# Design review: a minibinder for a cyanobacterial CR-type domain

The target was a CR-type domain-containing protein from Cyanophyceae, and the sequence used may represent just one domain of it.

Target sequence: MASSTQKTGKIRIPCAYCQGKGRDRFGVMSPLSQCAACHGKGFQWIVPPVVRCAYCHGGGVSPTGTRSYCLACCGKGLQSRIDRTASCPDCHSTGSNPNTGMYCNRCHGAGVIRPVVDVPLPQRSQTIEAGDST

The binding site lay in the target's loops, where a largely helical minibinder of 66 residues was modelled against it.

Starting binder sequence: SLYRRILRRLRRYFSKMLKAYRYILRVARRSPKKGRIFLRKLERAERRGKPPHAIHAIVQRFVQNN

All structures and outcomes described here were predicted by computation, and none was checked in the laboratory.

At the start, the binder loop running from Phe14 to Met17 lay along target Thr64, Gly65 and Thr66. The binder's second helix brought Lys19, Ala20 and Tyr23 to the target stretch from Pro98 to Thr100. Its fourth helix crossed the site, from target Val28 and Tyr69, past Ser62 and Leu71, to Met102, Tyr103 and Asn105. Each variant was built from the best design up to that point, called the reference, and compared with it.

## The second helix and the target's Thr100 loop

The swap Y23I, in the binder's second helix, was predicted to be deleterious. Tyr23 had rested against target Thr100, whereas the isoleucine variant could not be placed reliably on the target. A short, branched side chain may have covered the threonine less well than a broad ring, but there was no dependable structure to confirm this. The starting design remained the reference.

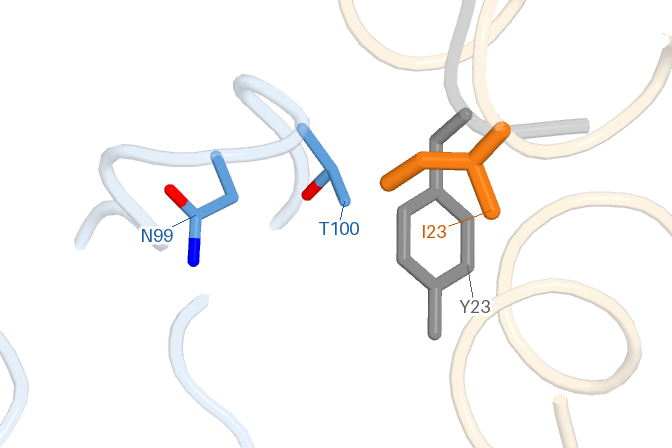
The Y23I swap near target Asn99 and Thr100, with the old side chain in gray, the new one in orange and target residues in blue. Dashes in these pictures mark polar contacts in a single prediction; the text goes by what most predictions agree on, which may be fewer bonds.

Pairing Y13I in the first helix with K19I in the second was computed to be unfavorable. The backbone hydrogen bond between binder Tyr13 and target Thr66 disappeared, and Ile13 only grazed Gly65 and Thr66. Ile19 still lay against target Asn99 and Thr100, but a hydrocarbon side chain could not replace the lysine's hydrogen bond to the Pro98 backbone. Either loss may have outweighed a new contact between binder His56 and target Met102. Neither swap was kept.

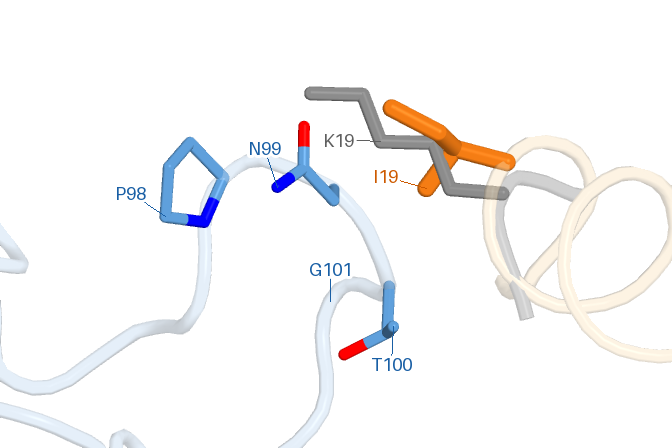
K19I beside target Pro98, Asn99, Thr100 and Gly101.

A variant combining K19I with H53F, in the fourth helix, was also predicted to be deleterious and was set aside. Phe53 preserved the histidine's contact with target Tyr69, reached Ala36 and gained a backbone hydrogen bond with Ser68, while binder His56 again met target Met102. Ile19 once more lacked the bond to target Pro98. That shared loss made the lysine's removal a plausible cause of both results, although K19I was never assessed alone.

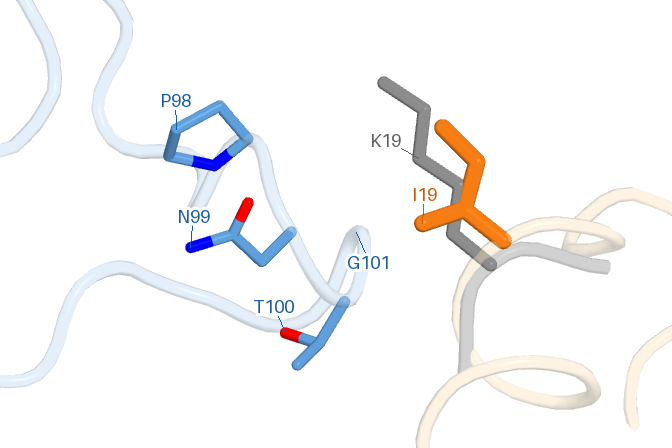
K19I and the target stretch from Pro98 to Gly101.

## The fourth helix and the binder loop

A57K, in the fourth helix, was predicted to be neutral. Ala57 had scarcely reached target Leu71, and the longer lysine settled against it. The added contact brought no evident advantage, so alanine stayed.

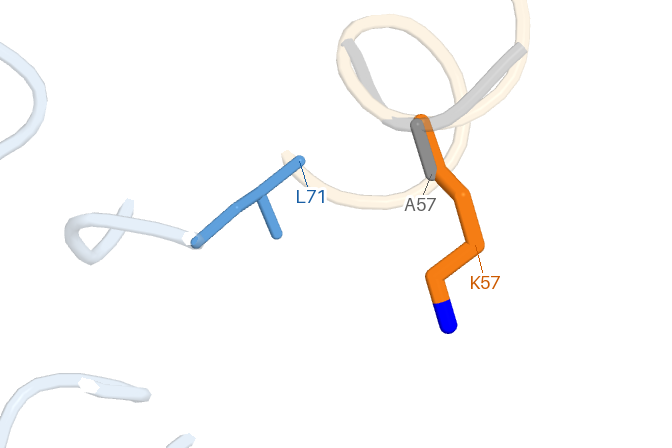
A57K next to target Leu71.

Together, S15N in the binder loop and Q64D near the end of the fourth helix were computed to be favorable. Ser15 had brushed target Thr64 and Gly65, while Asn15 made no consistent contact. Asp64 stayed against target Asn105 but lacked the glutamine's hydrogen bond to it.

The surrounding contacts shifted as well. Binder His56 moved its hydrogen bond from target Ser62 to Thr64 and came against Ser68. Binder Phe14 gained contact with target Met102 as Met17 lost it, and binder Lys16 gave up its backbone pairing with target Thr64. These exchanges did not clearly explain the gain, and neither swap could be credited alone. Both entered the new reference.

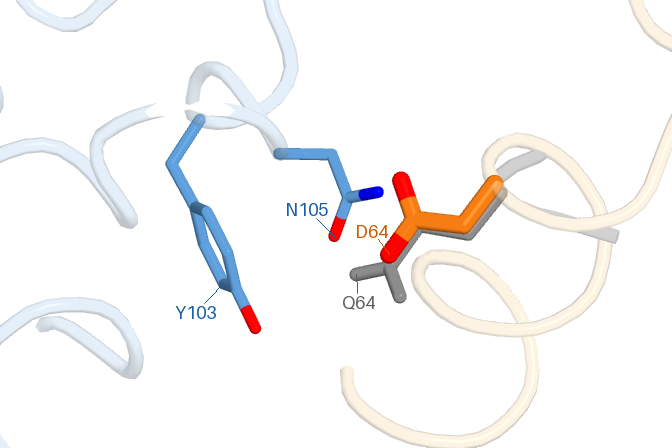
Q64D with target Tyr103 and Asn105.

The loop swap K16Q was computed to be unfavorable. In the reference, Lys16 only skimmed target Pro63, and Gln16 made similarly faint contact with Thr64. Elsewhere, binder His56 gained packing against target Thr64, but Lys19 lost its contact with target Asn99 and Ala20 its contact with Met102. The cost may therefore have been indirect, arising from how the second helix was seated. Lys16 was retained.

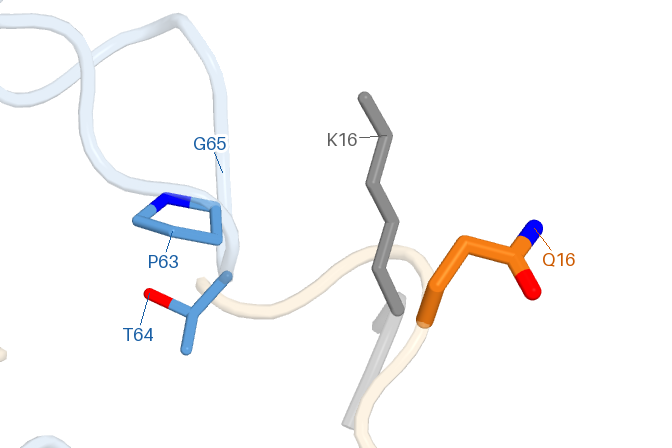
K16Q alongside target Pro63, Thr64 and Gly65.

## The target surface from Thr100 to Asn105

Q60M, in the fourth helix, was predicted to be strongly deleterious. Gln60 had lain against target Met102 and Tyr103 while hydrogen bonding to the Tyr103 backbone. With methionine, no trustworthy bound arrangement emerged. Because methionine has a similar length but no amide, the result suggested that this position needed a polar group as well as packing. The swap was dropped.

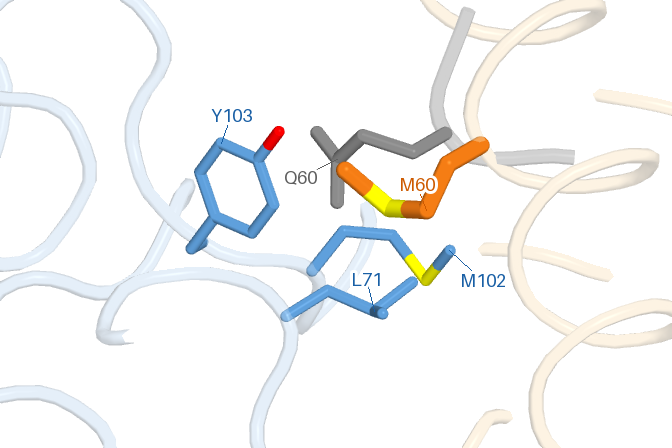
Q60M among target Leu71, Met102 and Tyr103.

At the same position, Q60W was computed to be strongly unfavorable, and the binder's placement was again uncertain. A large, rigid indole probably could not reproduce the glutamine's bond to the target backbone, and it may also have crowded the site. Gln60 stayed in the reference.

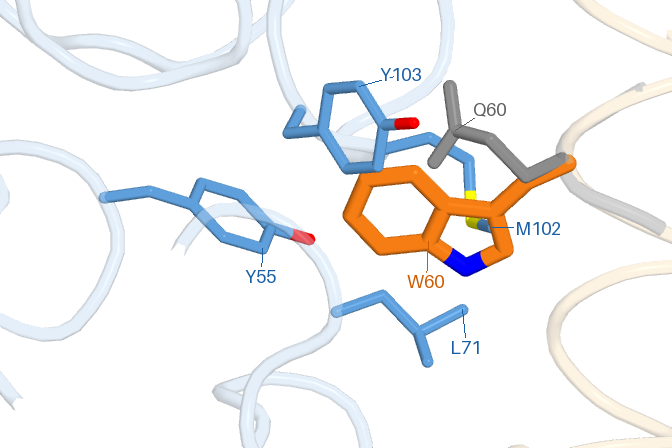
The Q60W variant laid onto the earlier design's pose, with target Tyr55, Leu71, Met102 and Tyr103.

The combination of Y23S and D64T was predicted to be highly deleterious and was not carried forward. Ser23 hardly reached target Thr100, which the tyrosine had covered, while Thr64 touched target Asn105 as the aspartate had. The contacts pointed to the missing ring, in line with Y23I, although a contribution from Thr64 could not be excluded.

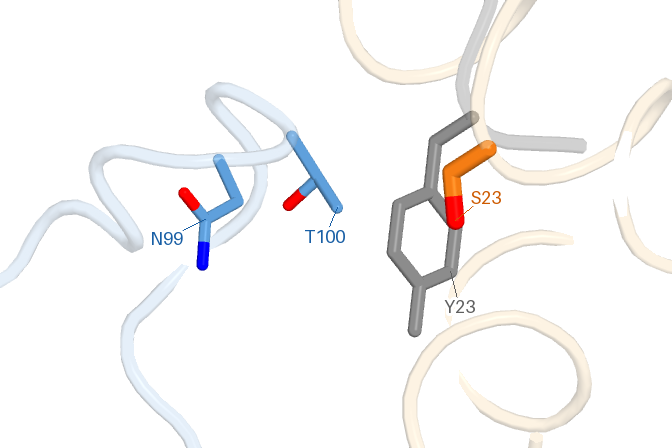
Y23S facing target Asn99 and Thr100.

## Between the target's Thr64 loop and Met102

Y13H in the first helix, together with H56E in the fourth, was predicted to be beneficial. Binder position 13 made only glancing contact before and after. His56 had hydrogen bonded to target Thr64 and leaned on Ser68 and Leu71. Glu56 hydrogen bonded to Ser62, Thr64 and Thr66, and lay against both threonines and Leu71. A carboxylate can accept bonds from several donors at once, which plausibly suited this serine- and threonine-rich loop.

Nearby, binder Phe14 moved from target Met102 to Thr66, Met17 regained target Met102, and His53 formed a backbone hydrogen bond with target Ser68. The contacts implicated the glutamate, but the two swaps were not separated. Both passed into the reference.

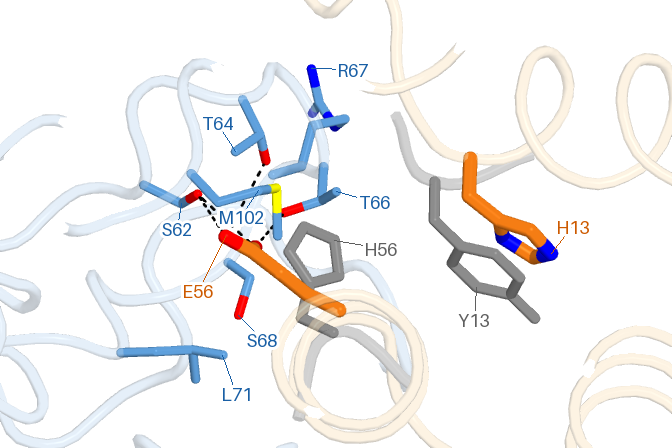
H56E and Y13H, with target residues including Ser62, Thr64, Thr66 and Leu71.

The adjacent fourth-helix swaps V59F and Q60V were computed to be unfavorable by a wide margin. Despite its size, Phe59 made less contact with target Met102 than valine had. Val60 still touched target Tyr103 but lost both Met102 and the hydrogen bond to the Tyr103 backbone. Binder Asn15 lost a backbone pairing with target Thr64 that was present in the reference, and Ala20 no longer packed against Thr100. New contacts from binder Phe14 to target Met102 and from Lys16 to Gly65 did not compensate. The result agreed with the other Gln60 replacements, though Phe59 may have shared responsibility. Neither swap was adopted.

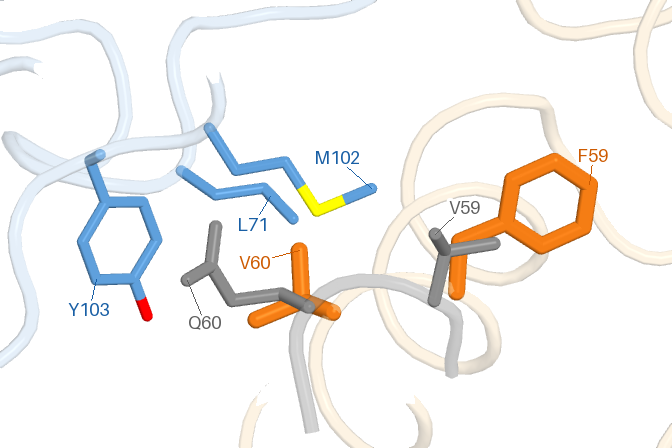
Q60V and V59F near target Leu71, Met102 and Tyr103.

N15G, in the binder loop, was computed to be favorable. Asparagine and glycine made the same backbone-to-backbone hydrogen bond with target Thr64, so the contacts did not account for the difference. Glycine tolerates backbone angles that strain other residues and may have let the loop adopt this shape more easily. The variant became the reference.

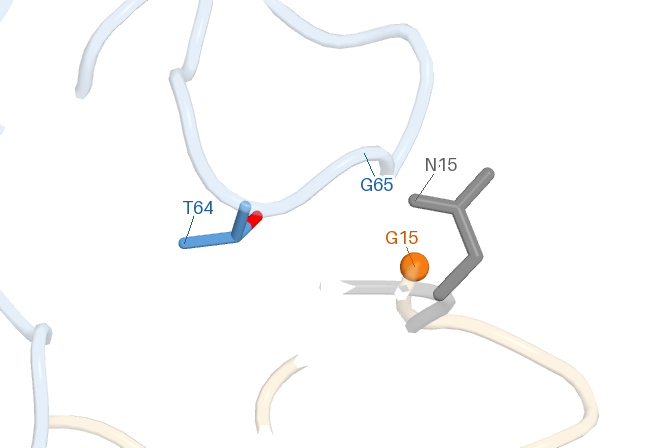
N15G beside target Thr64 and Gly65.

A20L in the second helix and D64N in the fourth were jointly predicted to be neutral. Leu20 kept the alanine's backbone pairing and packing with target Thr100 and extended to Met102. Asn64 added a hydrogen bond to target Asn105, while binder Pro52 lost contact with target Thr66. The changes may have been minor or may have offset one another, and the reference stood.

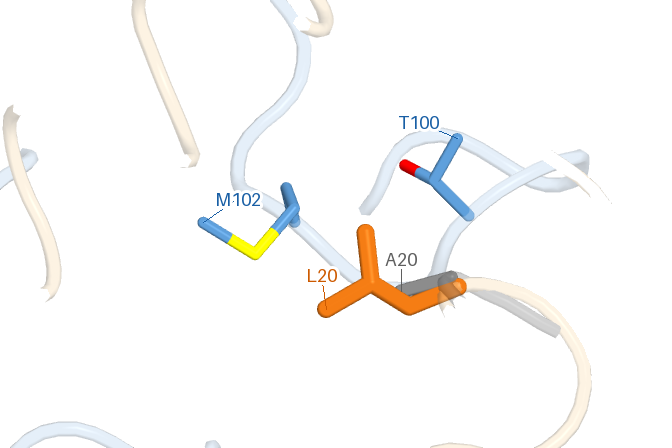
A20L with target Thr100 and Met102.

## Around target Ser62, Thr66 and Leu71

The fourth-helix swap E56F was predicted to be strongly deleterious. Phe56 sat against target Thr64, Leu71 and Met102 but could form none of the glutamate's hydrogen bonds to Ser62, Thr64 and Thr66. Binder Phe14 and Pro52 also came away from target Thr66, and Gly15 lost its backbone bond to Thr64. As a single swap, this gave the clearest evidence for the value of Glu56, whose polar network may have steadied the neighbouring contacts. Glutamate was retained.

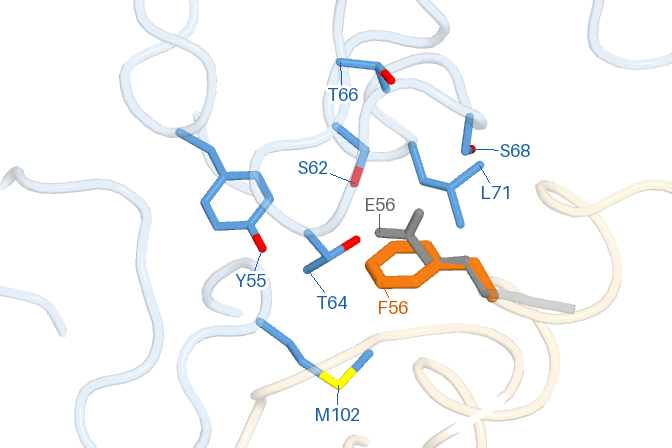
E56F amid target Ser62, Thr64, Thr66, Leu71 and nearby residues.

A variant carrying M17Q in the loop and E56W was computed to be highly unfavorable. Gln17 kept contact with target Thr64 but lost the methionine's reach to Gly101 and Met102. Trp56 spread across target Tyr55, Ser62, Thr64, Cys70, Leu71 and Met102 without the glutamate's hydrogen bonds. Again, binder Gly15 lost its bond to target Thr64, and Pro52 its contact with Thr66. Broad packing appeared a poor substitute for the polar network, although M17Q may have added to the cost. Both swaps were discarded.

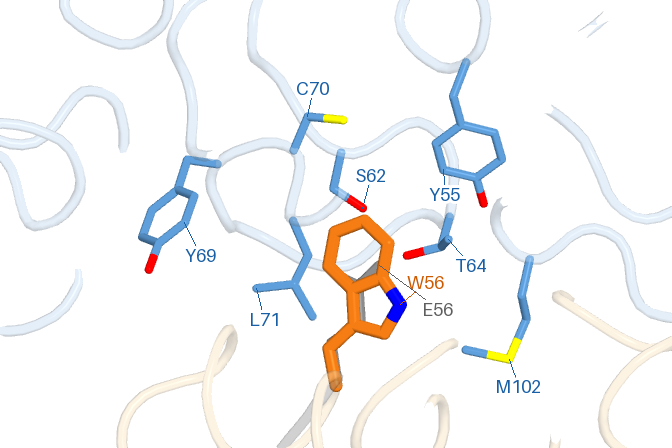
E56W with target residues including Tyr55, Ser62, Thr64, Cys70 and Leu71.

One position along the fourth helix, A57V was predicted to be neutral. Valine made fuller contact with target Leu71 than alanine had, but as with lysine, this brought no apparent benefit. Ala57 remained.

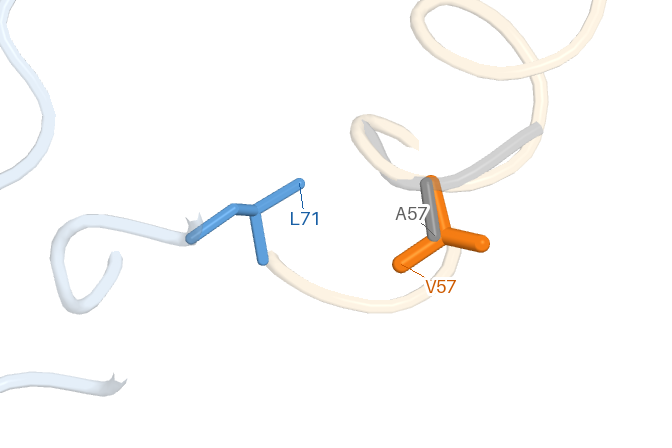
A57V beside target Leu71.

A20Y combined with E56S was computed to be strongly unfavorable. Tyr20 lay against target Thr100 and Met102 but lost the backbone pairing with Thr100 that both alanine and leucine had allowed. Ser56 retained only the contact with target Leu71, presumably being too short to reach the glutamate's hydrogen-bond partners. Binder Gly15, Met17 and Pro52 also lost their links to target Thr64, Gly101 and Thr66, respectively. Either swap could have contributed, and neither was kept.

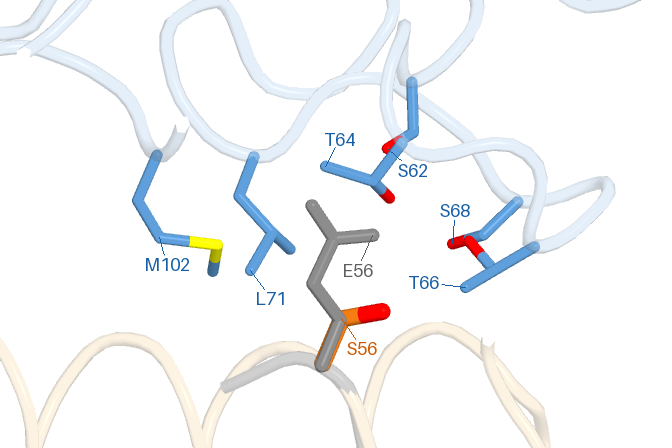
E56S near target Ser62, Thr64, Thr66, Ser68, Leu71 and Met102.

## The interface as a whole

The best design of the series differed from the start by Y13H, S15G (by way of asparagine), H56E and Q64D. Together these swaps were computed to be strongly favorable relative to the starting binder, and the interface was predicted with confidence.

Final binder sequence: SLYRRILRRLRRHFGKMLKAYRYILRVARRSPKKGRIFLRKLERAERRGKPPHAIEAIVQRFVDNN

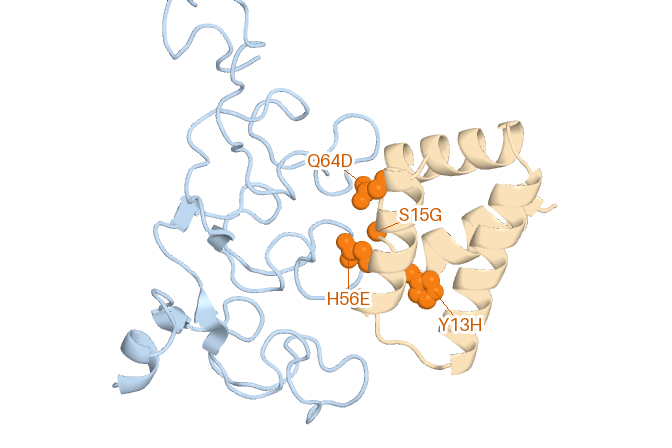
The whole final complex, with the target in pale blue, the binder in pale orange and the side chains that differ from the start as orange spheres.

The predictions most clearly favored a binder whose fourth helix placed polar side chains against the target's loops. Position 56 called for glutamate, bonding to target Ser62, Thr64 and Thr66. Position 60 called for glutamine, bonding to the target's Tyr103 backbone while resting on Met102 and Tyr103. Around them, binder Pro52 met target Val28 and Thr66, His53 met Ser68 and Tyr69, Val59 met Met102, Val63 met Thr100, and Asp64 met Asn105.

In the second helix, the predictions favored tyrosine at position 23 over target Thr100 and, less certainly, lysine at 19 reaching the Pro98 backbone. Alanine or leucine at 20 preserved the backbone pairing with Thr100. In the binder loop, glycine was preferred to asparagine at 15 and lysine to glutamine at 16, with Phe14 and Met17 supplying hydrophobic contact on either side.

The predictions argued against aromatic residues at binder position 56, and probably serine too, as well as hydrophobic replacements at 60 and smaller side chains at 23. Extra bulk at 57 gained nothing. Overall, they favored preserving the hydrogen bonds of Glu56 and Gln60 over trading them for hydrophobic contact.